# Substitutions in a nanobody against a phage integrase SAM-like domain protein

The starting design is a nanobody (VHH) modelled against a largely helical face of a phage integrase SAM-like domain-containing protein from Clostridium luticellarii. All structures and outcomes here are computed, not measured, and real binding may differ.

Target sequence, possibly a single domain of the protein: MVKKGRKTGYSIGIVKKEKLLFKGLCVIYFKKCEANGISEYTIRGYKNVLKYFLKFEKNDELYCKEININMFEDFKLYLKHERKVKDITVNSYIRKLTPMLTYGMQLGYIERFPYSYVKRQEVYKDIYTDKELLILLKRS

Starting nanobody: QVQLVESGGGLVQAGGSLRLSCAASGFTASSYATYWYRQAPGKEREWVAAIRRSRGSTEYADSVKGRFTISRDNAKNTVYLQMNSLKPEDTAVYYCYVYVGIDYWGQGTQVTVSA

In silico complex, binder last:
């Protein structure tokens, strides 16, 4: 039943942008990962981060079109303030979230925006380590 | 141009109440999460409360939960922090914060709670 052209309804592009749930996009992405030989362990990591992201929004019916850079930045603060995870753990979750977001951007369901990561900052904003400070001074 | 202006700080006795305002301009406050932070003398800035754009859901730091309420008036484009049962430990400069493409902070408003 595989057809080229307009006779099939299997393209994700048939689903209107305002109606595609992010959870639905991610399910399709996970099937693509399985078909490409991505490990079950890796896919479980993606599913776990998806769970936290939907909990952060308190919205299992989050639409792809609602996702933007501001929501992405707010998720980082959610992880830090409410989940109380360390900065390295925040970045680990971001690295697992971004493949799902990038998939939506490539298909045109999510508007593109740049990703940023949290620096390790328990001392960093006001004080660099001696090693990091030497690197910065040598660059100037 | 995005701007946040806090007001409503002042001196109050313990057990009293204050209402802080964060007047937003240059963006629609209901379209973004807004955060309150505070910084006491000699301490690091700490998160206090948040109101998110989606359904206006709210979250609070444990130290203020049950005493503080964050809210938004969309017609006035303003976010509020109602602070009840104030304690001397609540003494700090209070800041509102939003991410609208980049970080924006207000100038801060001083809250002083006397014993």
């Amino acid at each position: 039943m595989v057809k080229k052209g307009r006779k099939t309804g299997y393209s994700i592009g048939i689903v209107k942008k305002e109606k595609l749930l992010f959870k639905g996009l991610c399910v399709i992405y996970f099937k693509k990962c399985e078909a490409n030989g991505i490990s079950e362990y890796t896919i479980r990591g993606y599913k776990n981060v998806l769970k936290y992201f939907l909990k952060f929004e308190k919205n299992d019916e989050l639409y792809c079109k609602e996702i933007n850079i501001n929501m992405f930045e707010d998720f980082k603060l959610y992880l830090k303030h409410e989940r109380k995870v360390k900065d390295i753990t925040v970045n680990s979750y971001i690295r697992k979230l971004t493949p799902m977001l990038t998939y939506g951007m490539q298909l045109g369901y999510i508007e593109r925006f740049p990703y940023s990561y949290v620096k390790r900052q328990e001392v960093y904003k006001d004080i660099y380590t001696d090693k990091e400070l030497l690197i910065l001074l040598k660059r100037s | 141009q995005v701007q946040l202006v806090e007001s409503g700080g002042g001196l109050v006795q313990a057990g009293g109440s204050l209402r802080l305002s964060c007047a937003a301009s240059g963006f629609t406050a209901s379209s973004y999460a807004t955060y309150w932070y505070r910084q006491a003398p000699g301490k690091e800035r700490e998160w206090v409360a948040a109101i998110r754009r989606s359904r206006g859901s709210t979250e609070y730091a444990d130290s203020v939960k049950g005493r503080f309420t964050i809210s938004r008036d969309n017609a006035k484009n303003t976010v509020y922090l109602q602070m009840n049962s104030l304690k001397p430990e609540d003494t700090a400069v209070y800041y509102c914060y939003v991410y609208v493409g980049i970080d924006y902070w207000g100038q801060g408003t001083q809250v002083t709670v006397s014993a």

Residues are numbered sequentially along each chain, not by an antibody scheme. In the binder's CDR1, Y32 rests on target N70, while Y35 hydrogen-bonds to target D74 and lies against L77. In CDR3, Y99 covers target N70 and E73. CDR2 meets a charged patch, where binder R53 and E59 form salt bridges with target E66 and K58, and binder R52 leans on target F56. From the framework, Y37 and W47 contact target H81, and D62 pairs with target K84.

Each design is built on, and compared with, the best one so far, called the template.

## Design 1: Y35W/R53F/Y99S

These substitutions enlarge the ring on target D74 and L77, remove the charge paired with target E66, and shrink the side chain on target N70 and E73. The design scores far below the template. No reliable pose emerges, and with all these contacts altered together, no single substitution can be blamed.

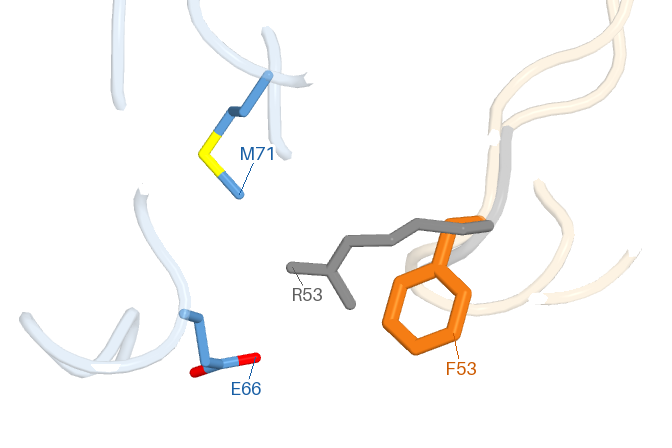
R53F is laid onto the template's pose near target E66 and M71, with the old side chain gray, the new one orange and target residues blue. These views use one predicted model apiece and draw its polar contacts as dashes; the text follows the consensus of the predictions, so the two can differ.

## Design 2: S54R

Binder S54, which only grazes target E57, becomes arginine. The substitution is computed to be unfavorable. A positive charge near glutamate looks reasonable, but the binder's placement becomes uncertain, so contacts cannot explain the result.

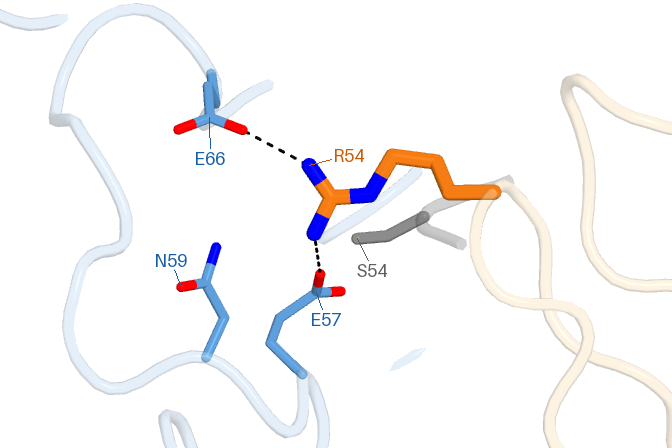
S54R is shown with target E57, N59 and E66.

## Design 3: R52M/S54K/Y97F

Binder R52 lies on target F56, near the like charge of K58, while binder S54 and Y97 lightly brush target E57 and L77. Replacing all three is computed to be strongly unfavorable, and leaves no dependable pose. Any relief of charge repulsion at position 52 is apparently outweighed.

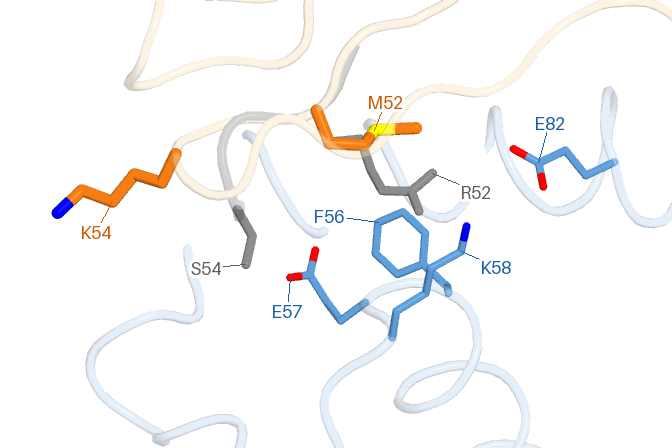
R52M and S54K are laid onto the template's pose beside target F56, E57, K58 and E82.

## Design 4: Y99H

Histidine replaces the CDR3 tyrosine that covers target N70 and E73. The result scores far below the template. The binder is no longer placed with confidence, suggesting that a smaller, more polar ring cannot supply tyrosine's packing surface.

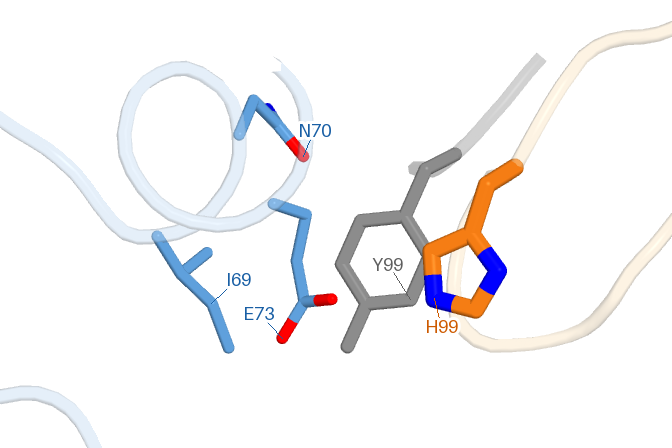
Y99H appears with target I69, N70 and E73.

## Design 5: Y35T

Binder Y35, which hydrogen-bonds to target D74 and touches L77, becomes threonine. This is computed to be highly unfavorable, with no trustworthy pose. Threonine keeps a hydroxyl, but is probably too short to bring it to D74 or to cover L77. A functional group needs the right reach as well as the right chemistry.

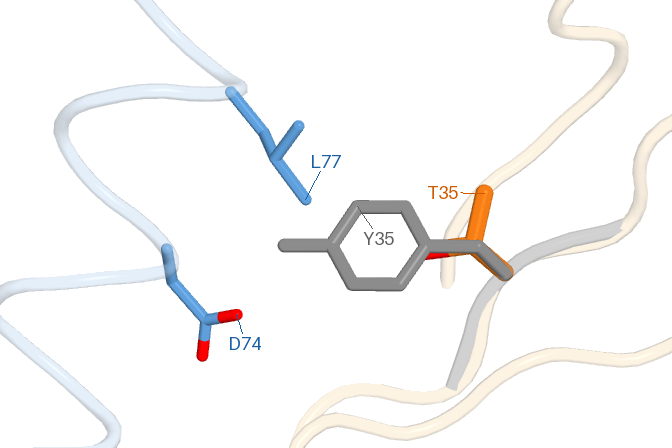
Y35T is overlaid on the template's pose next to target D74 and L77.

## Design 6: Y99N

Asparagine takes the place of the tyrosine over target N70 and E73. The design falls far below the template, and its pose is unresolved. An amide could in principle hydrogen-bond to these polar residues, but that seems a poor exchange for a broad ring.

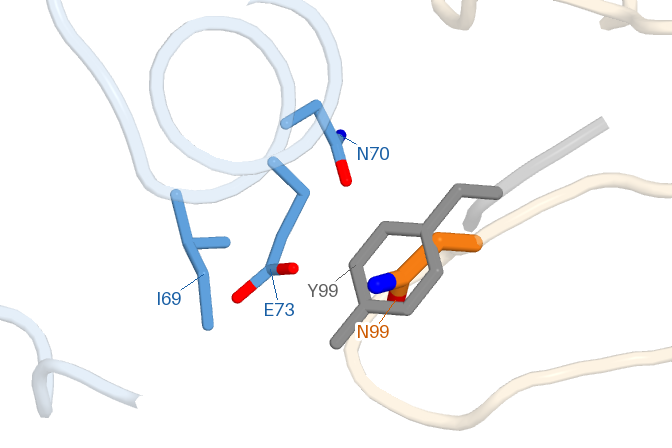
Y99N is shown near target I69, N70 and E73.

## Design 7: Y99D

The same tyrosine on target N70 and E73 now becomes aspartate. The change is computed to be very unfavorable, and no clear pose results. Repulsion from E73 may contribute, but neutral asparagine also fares badly, so loss of the tyrosine ring is the simpler inference.

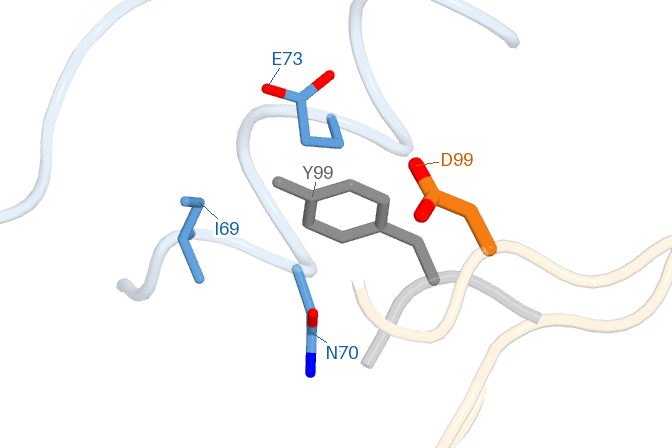
Y99D is drawn beside target I69, N70 and E73.

## Design 8: Y35V/R52L/T58N

Aliphatic side chains replace binder Y35, on target D74 and L77, and binder R52, on target F56. Binder T58, at the edge of target K58, becomes asparagine. The combination scores far below the template and lacks a settled pose. Given design 5, losing Y35 could be enough to account for this.

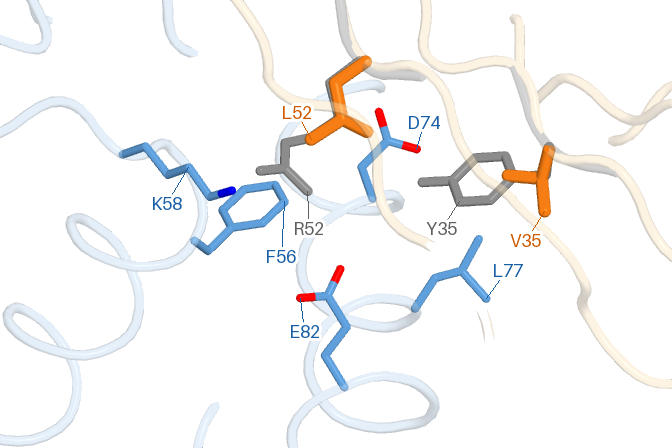
R52L and Y35V are laid onto the template's pose with target F56, K58, D74, L77 and E82.

## Design 9: R53E/R55Y/Y99L

This design reverses the charge paired with target E66, replaces an arginine that skims target K58 and N59, and puts leucine in place of the ring on target N70 and E73. It is computed to be strongly unfavorable. Without a reliable pose, repulsion from E66 and lost aromatic packing are both plausible causes.

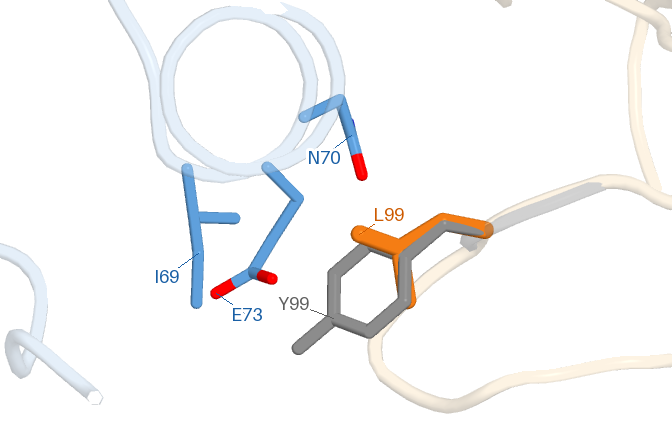
Y99L is overlaid on the template's pose near target I69, N70 and E73.

## Design 10: R53H/T58F/Y99L

Here histidine replaces the partner of target E66, phenylalanine replaces the threonine grazing target K58, and leucine again replaces the ring on target N70 and E73. The design scores far below the template, with its placement in doubt. Avoiding a negative charge at position 53 is evidently not enough in this combination. The starting design remains the template.

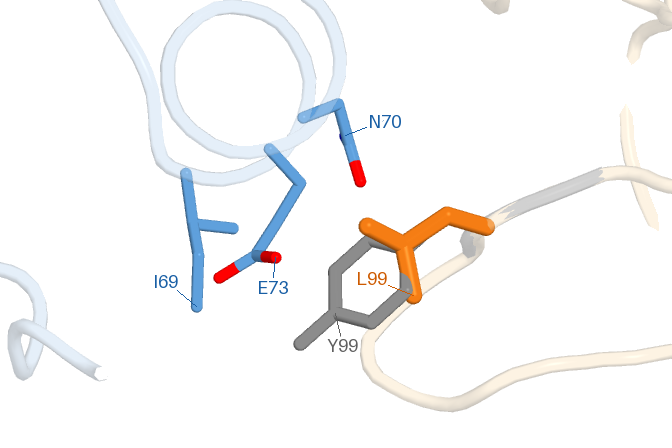
Y99L is set on the template's pose with target I69, N70 and E73.

## Design 11: Y32L/S54R/E59P

Binder Y32 rests on target N70, and binder S54 just reaches target E57. Binder E59 pairs with target K58, but also sits against the like-charged target E82. Together, the three substitutions are computed to be favorable, and this design becomes the template.

L32 keeps the contact with N70. R54 forms salt bridges with target E57 and E66 and lies along N59. P59 rests against E82, and binder G56 gains a backbone hydrogen bond to K58.

Since S54R alone is unfavorable, its effect appears to depend on context. Proline removes a repulsion and restricts the backbone, which may help CDR2 present the arginine, but no design isolates that effect.

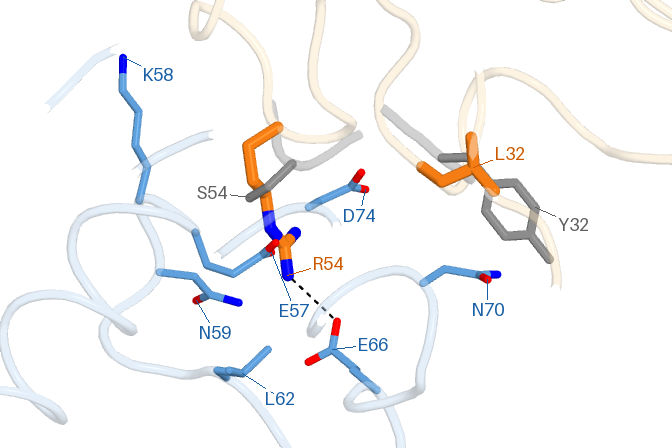
S54R and Y32L are shown with the old binder laid onto the new pose, near target residues including E57, N59, E66 and N70.

## Design 12: I102R

Binder I102, in CDR3, has no persistent contact with the target and becomes arginine. The design scores above the template and replaces it. R102 makes no lasting contact either, so the interface does not explain the gain.

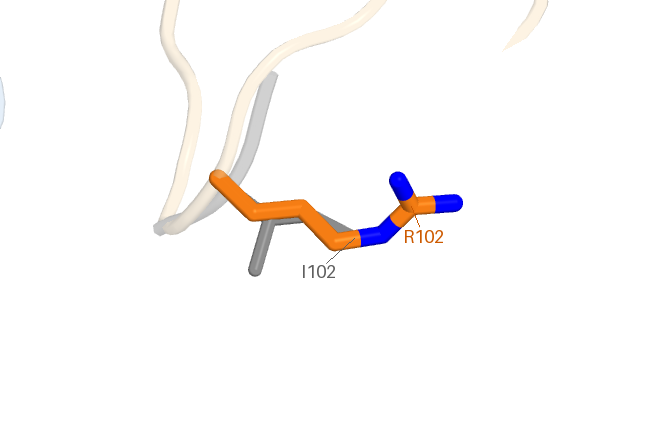
I102R is shown with no target residue near enough to draw.

## Design 13: R53D/S57K/Y99L

In the current template, binder R53 pairs with target E57 and E66, binder S57 touches target K58, and binder Y99 covers target I69 and E73. Changing all three is computed to be highly unfavorable, and no convincing pose remains. Aspartate would face acidic residues and lysine another lysine, probably compounding the loss of Y99.

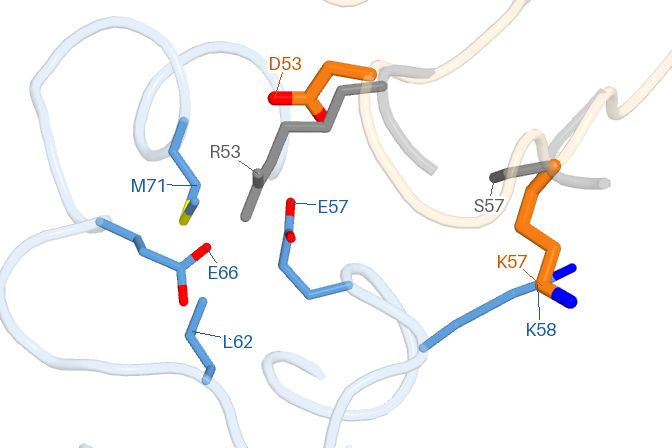
R53D and S57K are laid onto the template's pose near target E57, K58, L62, E66 and M71.

## Design 14: L32Y/R55K/D103H

Binder L32, on target N70, returns to tyrosine, while binder R55 and D103, neither in steady contact with the target, become lysine and histidine. This design scores above the template, and all three substitutions carry forward.

Y32 rests on N70, and K55 and H103 stay clear of lasting contact. The salt bridge from binder R54 to target E66, seen in design 11, is regained, while a backbone hydrogen bond from binder A33 to target D74 is lost. These shifts do not reveal which substitution helps.

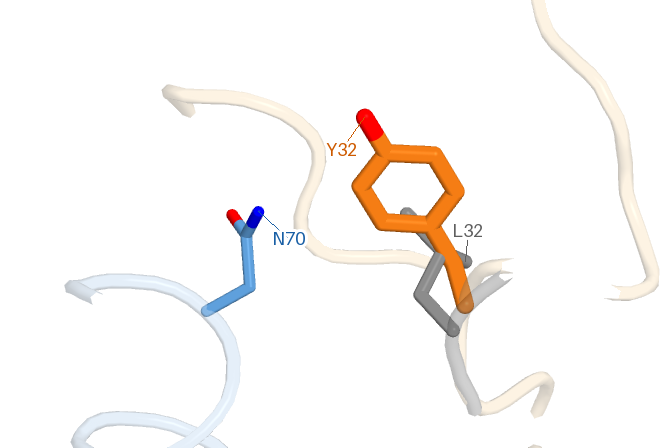
L32Y is shown beside target N70, with the old binder laid onto the new pose.

## Design 15: A33H/Y35V/V100S

Binder A33 and V100 only brush target D74 and N70, respectively, whereas binder Y35 holds target D74 and L77. With all three replaced, the design scores far below the template.

The binder adopts a different pose. H33 hydrogen-bonds to D74, makes a backbone hydrogen bond with N70 and touches target L136. S100 grazes target I69, and V35 has no stable contact. The new bonds apparently cannot make up for losing Y35 and the earlier arrangement.

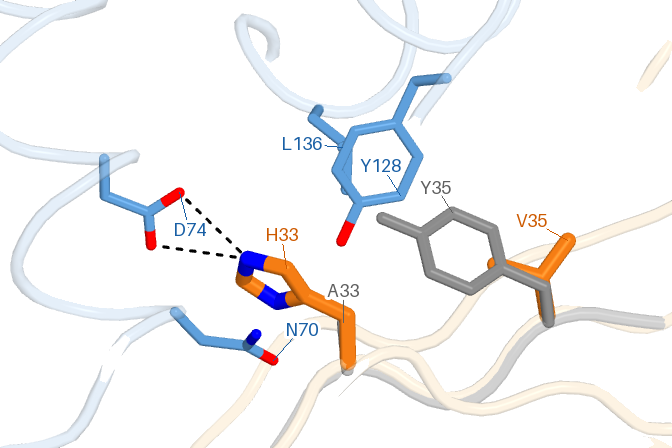
A33H and Y35V appear with target N70, D74, Y128 and L136, the old binder laid onto the new pose.

## The resulting nanobody: S54R/R55K/E59P/I102R/D103H

Design 14 is the best overall. It scores far above the starting design, and its interface is predicted with moderate confidence.

Final sequence: QVQLVESGGGLVQAGGSLRLSCAASGFTASSYATYWYRQAPGKEREWVAAIRRRKGSTPYADSVKGRFTISRDNAKNTVYLQMNSLKPEDTAVYYCYVYVGRHYWGQGTQVTVSA

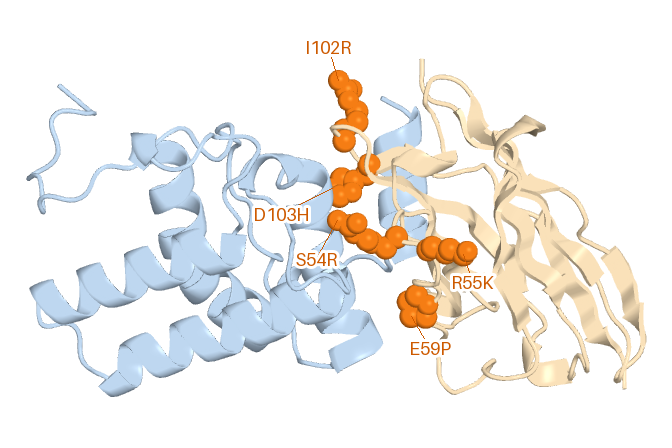
The whole final complex shows the target in pale blue and the binder in pale orange, with side chains that differ from the start as orange spheres.

## What the predictions favor

The predictions favor tyrosine at binder positions 35 and 99, where single substitutions give the clearest evidence. Y35 reaches target D74 and L77, and Y99 spreads over target I69, N70 and E73. Binder Y32 and the G101 backbone add contacts with N70. The framework contacts, Y37 and W47 with target H81 and D62 with target K84, persist but are untested.

In CDR2, the favored arrangement sets arginines against the target's acidic residues. Binder R53 and R54 pair with target E57 and E66, while binder R52 pairs with target E82 and lies on F56 and Y78. R54 is favored only in designs that also place an uncharged proline at position 59, against E82. The small binder residues G56 and S57 sit next to target K58.

The changes to avoid are smaller side chains at positions 35 and 99. On the weaker evidence of combined substitutions, the predictions also disfavor removing R52 or R53, placing an acid opposite target E57 and E66, and putting lysine at position 57 beside target K58.